# Fitting a helical minibinder to a phage protein

Let's begin with the surface our binder covers: a patch of strands and loops on a phage protein from Alphaproteobacteria, where aromatic and small hydrophobic side chains lie among charged ones.

Here is the target: MENKIDTARNLGCVLSEAEFGRSRDEVTIASGEGVLQPGTVLGKVTASGKFVASPNGSVVGKEGAETAVAVLAYRVDAASADAQAVVISRAAQVKGPELAYEASVNDATKTATKADQLAAVGVIVR

And here is our first baseline, a 63-residue minibinder: HRRRRKIKEKIYEILDFIDEIIDELEEMIKGNGKNEKVIKKIIDELEYIEEELDMILIKLERE

Computed backbone of the complex, before any changes:
């Protein structure tokens, strides 16, 4: 059984935003996150201020990141080192079908929770 | 008006052109599979440039 994953288009998840650059931030993606696709739902690790794919619940070493606060705009490779990335973190609408989730976010209830968390920072999932 | 605003406007124009070029390159792959590997590499490079320009815009907004 083979999944042929189309490469997600950078910025493909963006439906609208207030003004170019006003909805976006530059952040650090933590080393060890691997290759993250555009549209990955991200949370911020409280202790380090670095971003990771937002898990369903609190993970040791990633405390805080279980609350989604951003969506990755461009593909990033953070497998071997921290990487700088552009995220959509406010005042935007994103296409729900274009979002990607950390492996533990694996059903509709969990993805709805992420959508609620993103809405709290002004990123509306449509 | 200041030089920073003019630079932002030019960067927006460049990003629009890059998006248009990427769309055309993707259509070229669909219509003809020859050179797909080289064309995909060019698309990757263009997307990298887009991200770098985006980071510049973010920094200009913060200043």
């Amino acid at each position: 059984m083979e999944n042929k994953i189309d490469t997600a288009r950078n910025l493909g998840c963006v439906l609208s935003e207030a003004e170019f650059g006003r909805s976006r931030d530059e952040v650090t993606i933590a080393s060890g996150e691997g290759v993250l696709q555009p549209g990955t739902v991200l949370g911020k690790v409280t202790a380090s201020g670095k971003f990771v794919a937002s898990p369903n619940g609190s993970v040791v070493g990633k405390e805080g990141a279980e609350t989604a606060v951003a969506v990755l705009a461009y593909r990033v490779d953070a497998a071997s080192a921290d990487a700088q990335a552009v995220v959509i973190s406010r005042a935007a609408q994103v296409k729900g079908p274009e979002l990607a989730y950390e492996a533990s976010v694996n059903d509709a209830t969990k993805t709805a929770t992420k959508a609620d968390q993103l809405a709290a920072v002004g990123v509306i999932v449509r | 008006h200041r030089r920073r605003r003019k630079i932002k406007e030019k960067i927006y124009e460049i990003l629009d052109f890059i998006d248009e070029i990427i769309d055309e390159l993707e259509e070229m792959i669909k219509g003809n599979g020859k050179n797909e590997k080289v064309i995909k590499k060019i698309i990757d490079e263009l997307e990298y440039i887009e991200e770098e320009l985006d980071m510049i815009l973010i920094k200009l907004e913060r200043e």

Every structure and binding outcome here is computed, and none is measured.

## Y12->T + D54->V + I58->H

With Y12->T + D54->V + I58->H, the modelled complex seems more loosely bound. In the baseline, binder Y12 touches target F20, D54 pairs with target R24, and I58 rests against target R24, D25 and V86. The variant has no reliable placement, so its contacts are unknown.

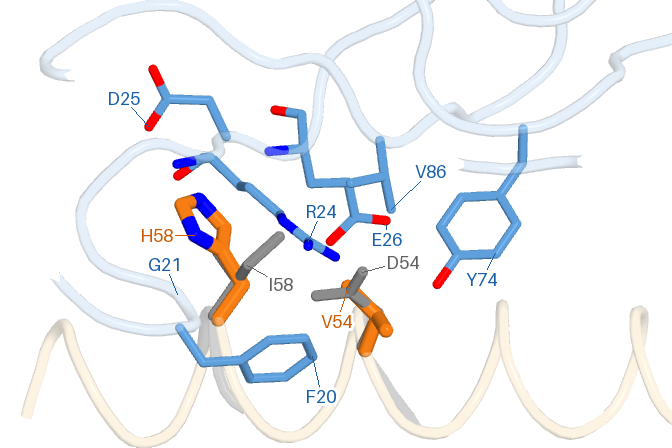
I58->H and D54->V, overlaid on the baseline pose, with old side chains gray, new ones orange, and target residues including R24, Y74 and V86 blue. Each close-up shows one of several predicted models, with close polar atoms joined by dashes; the text counts only contacts that most of the models share.

## E47->M

My read on E47->M is a predicted loss in affinity. On the binder's second helix, E47 hydrogen-bonds to target N10. Methionine lacks that polar tip, which may matter in this baseline, though its placement is uncertain.

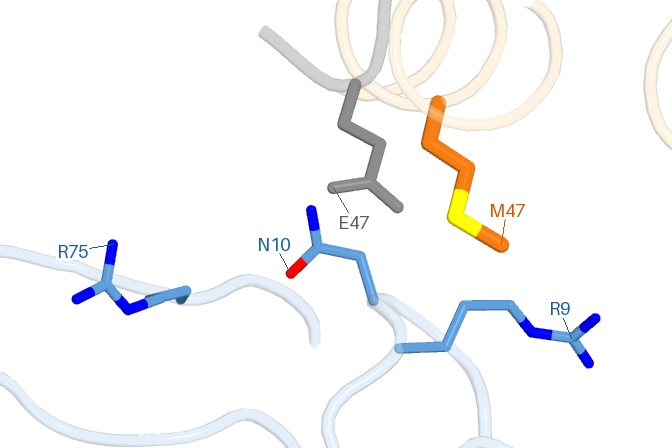
E47->M beside target R9, N10 and R75.

## I22->D + D23->W + E51->Y

Were the binder to take on I22->D + D23->W + E51->Y, we would expect weaker binding. Binder I22 grazes target R9, D23 forms a salt bridge with it, and E51 meets target Y74. Losing the charge pair is one possible cause.

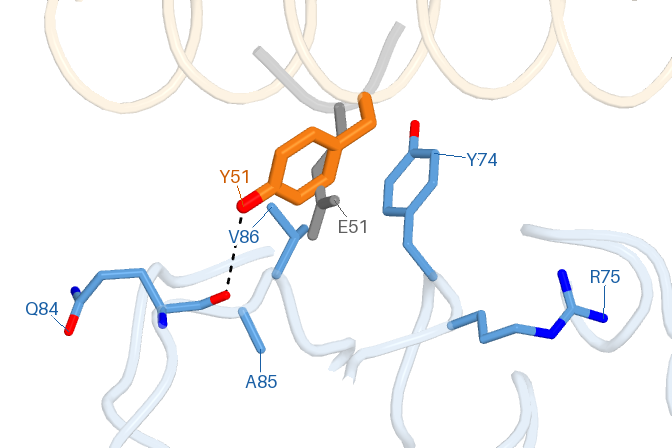
E51->Y near target Y74, Q84 and V86.

## E26->D + I58->T + K59->G

Modelling E26->D + I58->T + K59->G suggests poorer binding. This round shortens an acid that reaches target R9 and makes hydrophobic I58 smaller and more polar. Binder K59 only brushes target E26, but glycine could destabilize the helix.

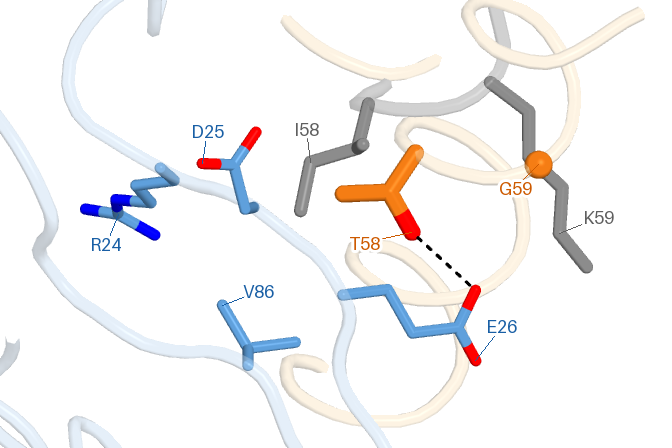
I58->T and K59->G near target R24, E26 and V86.

## Y12->L + E47->Y + I58->Q

After Y12->L + E47->Y + I58->Q, predicted binding deteriorates. The original side chains meet target F20, N10 and V86, respectively. With no dependable pose, I can't say which change matters.

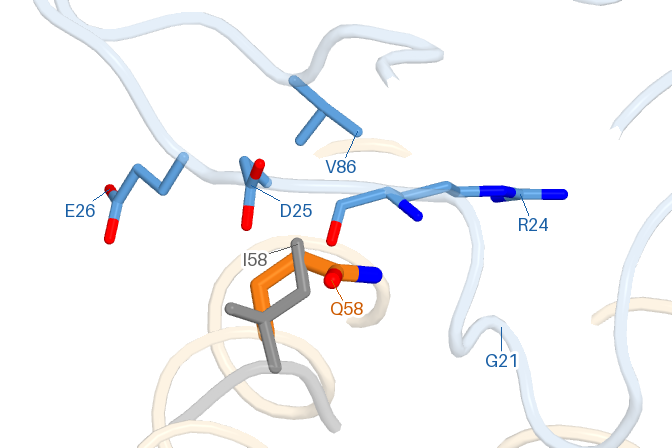
I58->Q beside target R24, D25 and V86.

## Y12->Q + D19->W + I58->K

With Y12->Q + D19->W + I58->K, the computed complex seems looser. The binder gives up its ring against target F20 and adds bulk near target R9. Lysine might also be repelled by target R24.

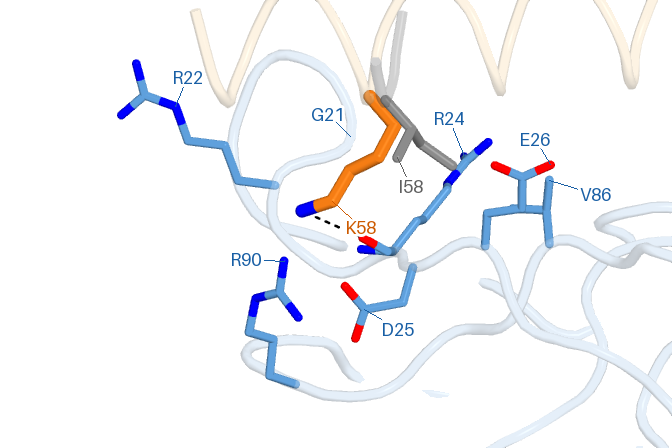
I58->K near target R24, E26 and V86.

## E50->F + D54->L + K59->H

I read the prediction for E50->F + D54->L + K59->H as a loss in affinity. Binder E50 and D54 both lie against target Y74. Hydrophobic replacements could suit that ring in principle, but this combination yields no convincing pose.

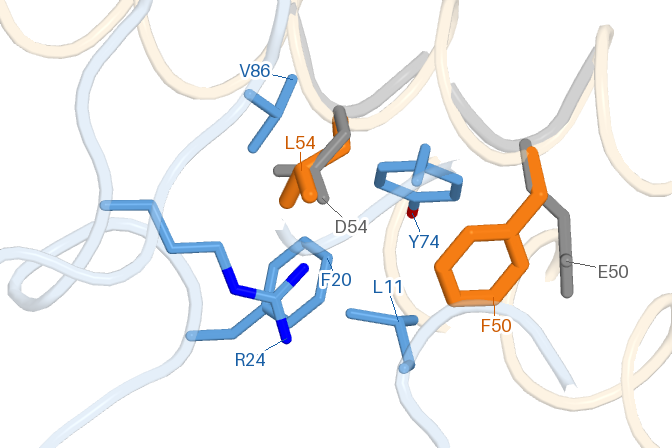
D54->L and E50->F, overlaid on the baseline pose, near target R24 and Y74.

## E26->A + L57->F + I58->L

Should the binder adopt E26->A + L57->F + I58->L, the expected result is weaker binding. Alanine cannot keep the salt bridge to target R9. The other edits remain hydrophobic but reshape the surface facing target F20 and V86, perhaps spoiling the fit.

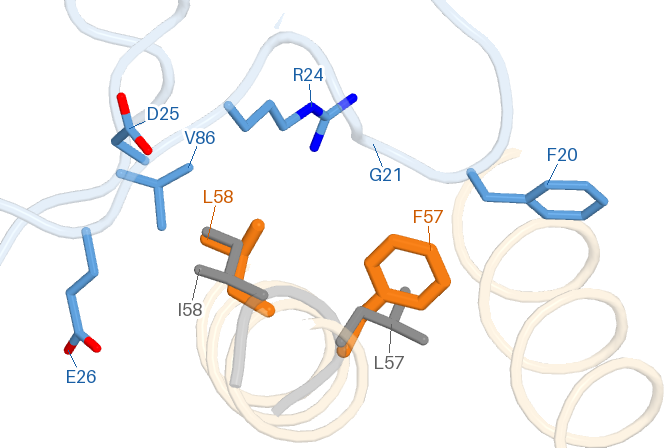
I58->L and L57->F near target F20, R24 and V86.

## Y12->R + M55->A + I58->V

The calculation for Y12->R + M55->A + I58->V points to poorer binding. Binder M55 spans target E26, Q84, A85 and V86. Trimming it alongside I58 may leave a gap, though losing the Y12 ring could also contribute.

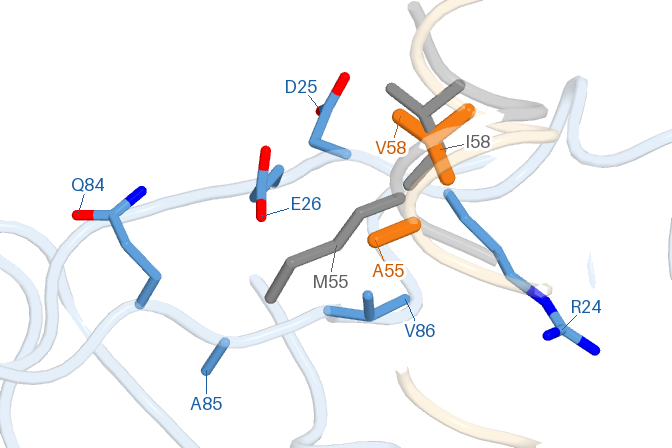
I58->V and M55->A near target E26, Q84 and V86.

## D19->S + E47->I + E50->R

Following D19->S + E47->I + E50->R, modelled binding weakens. The binder loses acids near target R9, N10 and Y74. A more positive face may suit this arginine-bearing patch less well.

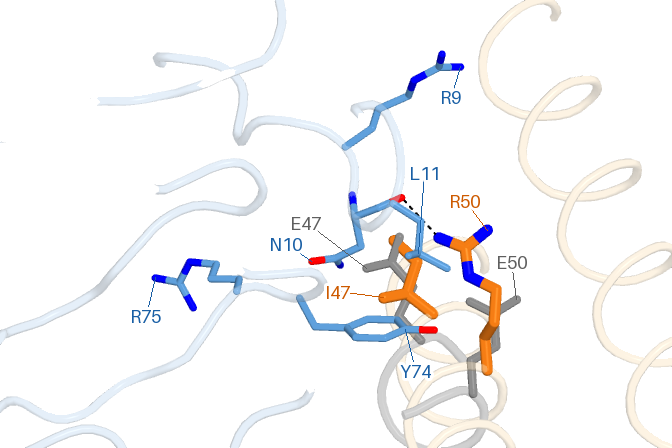
E47->I and E50->R near target R9, N10 and Y74.

## Y12->I + D23->L + I58->V

With Y12->I + D23->L + I58->V, the predicted complex seems less tightly held. Leucine cannot replace the charge pairing with target R9, and the side chains facing target F20 and V86 shrink. This round can't separate those effects.

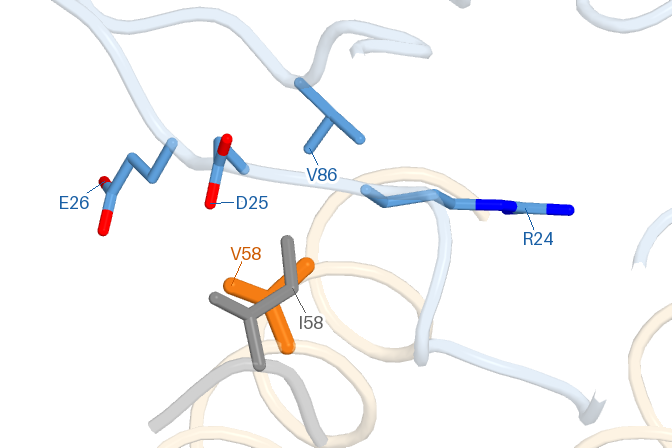
I58->V beside target R24, D25 and V86.

## L15->M + D54->A + I58->V

For L15->M + D54->A + I58->V, my read is lower predicted affinity. Binder L15 leans on target F20, while D54 and I58 share target R24 and V86. The variant cannot be placed reliably, leaving the cause open.

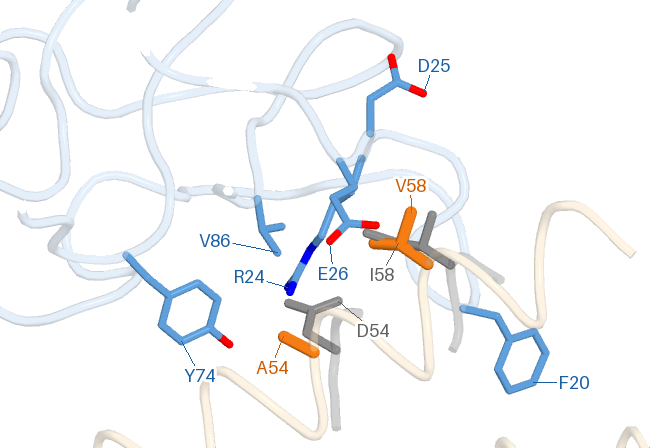
I58->V and D54->A near target R24, Y74 and V86.

## E51->D

Were we to make E51->D, we would expect binding to weaken. Binder E51 lies against target Y74. Aspartate holds the same charge on a shorter arm, perhaps an awkward place for it, though no firm pose confirms this.

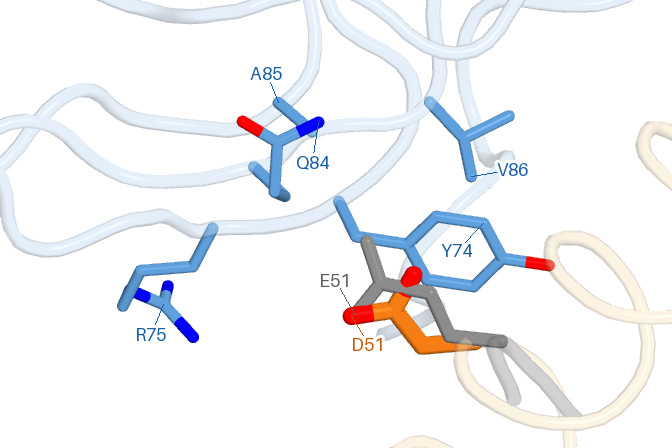
E51->D beside target Y74, Q84 and V86.

## E50->Q + E51->D + I58->T

Modelling E50->Q + E51->D + I58->T suggests weaker binding. The first two edits alter side chains touching target Y74, and threonine adds polarity near target V86. E51->D is unfavorable alone, so it may contribute. Our baseline remains the starting design.

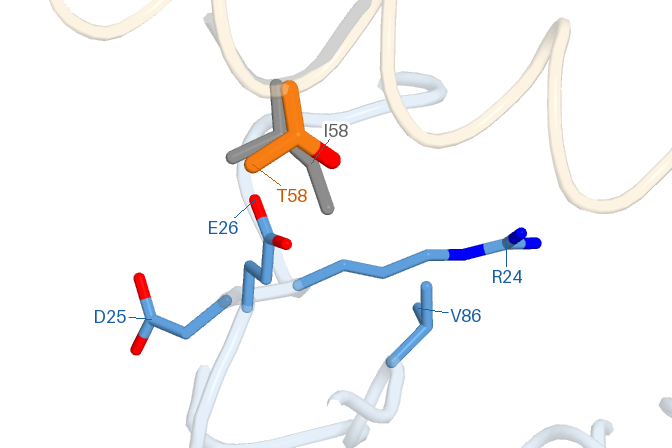
I58->T, overlaid on the baseline pose, near target R24 and V86.

## E47->M + Y48->E + D54->A

After E47->M + Y48->E + D54->A, predicted binding improves greatly, and this becomes the baseline. Like the glutamate before it, binder M47 hydrogen-bonds to target N10, now through backbone, and it also lies against target R75. Binder E48 grazes that arginine, where tyrosine had no lasting contact. Binder A54 still touches target Y74 but gives up the hydrogen bond to it and the salt bridge to target R24.

Elsewhere, binder D19 and D44 gain bonds to target R9 and R75, respectively, while binder Y12 leaves target F20. Notice that E47->M loses alone, and D54->A loses in other company. I infer that the combination lets the binder settle differently, so no single edit gets the credit.

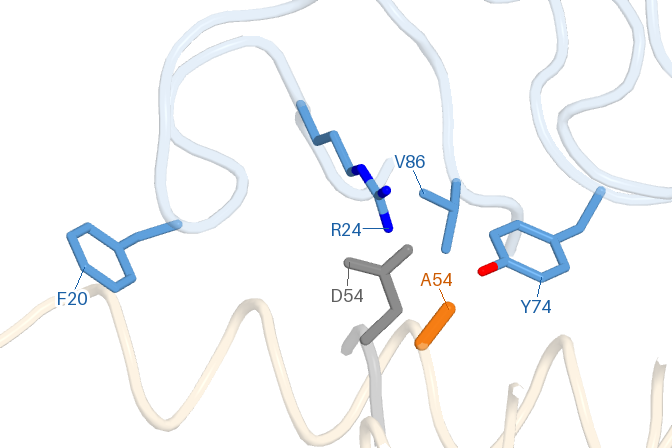
D54->A among target F20, R24, Y74 and V86.

## E51->N

With E51->N, the modelled complex seems far more tightly bound, and we keep the edit. Asparagine preserves the contact with target Y74 and adds hydrogen bonds to the backbone of target Q84 and V86. Its amide can donate as well as accept hydrogen bonds, which may be what the similarly sized aspartate lacks, although that edit had a different baseline.

Nearby, binder M47 settles against target N10 and P38. Binder E48 gains a salt bridge to target R75, while D44 loses its backbone hydrogen bond there.

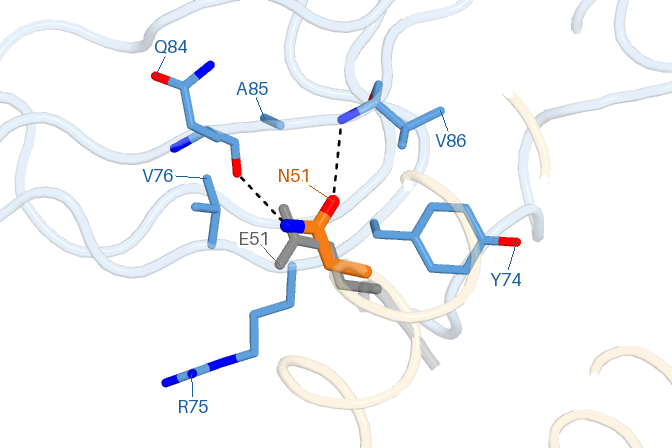
E51->N beside target Y74, Q84 and V86.

## E48->K

My read on E48->K is a drop in predicted affinity, so the baseline stays. Binder E48 pairs with target R75 despite sitting near the target's acidic D77. Lysine only skims R75, and binder contacts from D44, M47 and N51 are lost too. Pairing with the arginine apparently matters more than relieving the repulsion between acids.

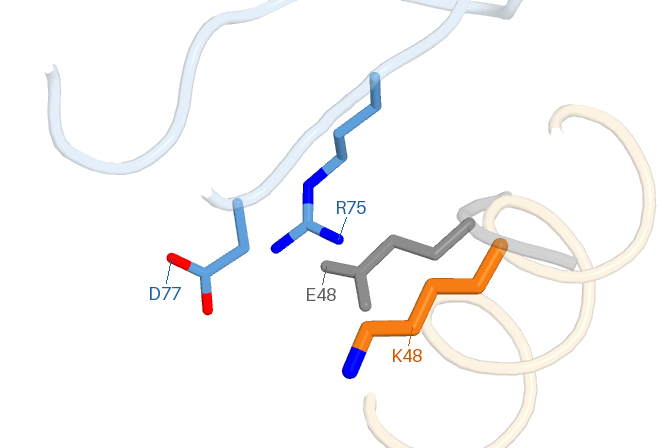
E48->K beside target R75 and D77.

## E13->K + M55->V + K59->R

Were the binder to take on E13->K + M55->V + K59->R, we would expect better binding, so all three carry forward. Binder position 13 has no steady target contact either way. The smaller V55 keeps target E26, Q84 and A85 but lets go of V86. Binder R59 retains lysine's salt bridge to target E26 and adds packing against it.

Meanwhile, binder E48 nestles against target R75, and binder R62 loses both a hydrogen bond to the target's R24 backbone and an unfavorable approach to target R90. The gain could have several sources.

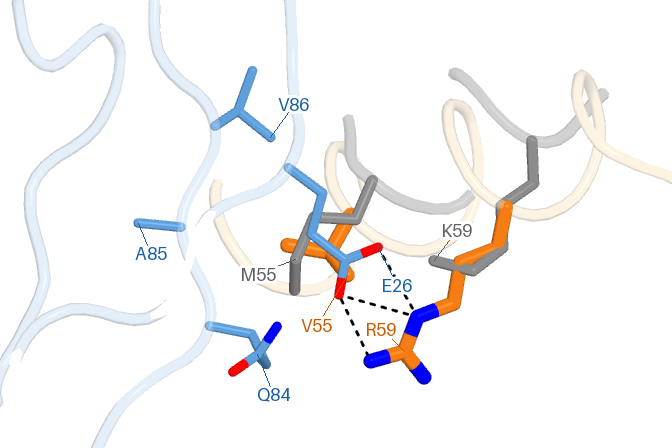
M55->V and K59->R near target E26, Q84, A85 and V86.

## What this target wants

The best design carries E13->K + E47->M + Y48->E + E51->N + D54->A + M55->V + K59->R and is predicted to bind far better than the start.

Here is its sequence: HRRRRKIKEKIYKILDFIDEIIDELEEMIKGNGKNEKVIKKIIDELMEIENELAVILIRLERE

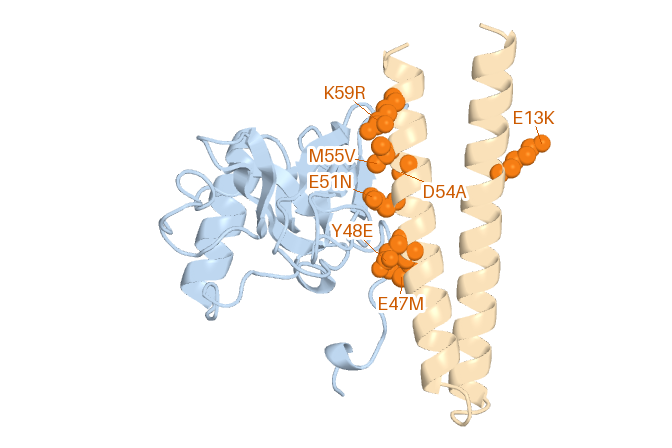
The final complex, with the target pale blue, the binder pale orange, and side chains that differ from the start as orange spheres.

The predictions favor complementary charges around the patch: binder D19, D23 and E26 at target R9, binder D44 and E48 at target R75, and binder R59 and R62 at target E26. In the middle, they favor an amide at binder position 51 to bond with the target's backbone, our clearest single-edit gain. Binder M47 and the compact A54 and V55 supply hydrophobic packing, though they are favored only as parts of combinations.

They disfavor lysine at binder position 48 and, in the starting design, aspartate at 51. I would also keep binder I58 against the target's strands: every round that replaces it is predicted to bind worse, although none changes it alone.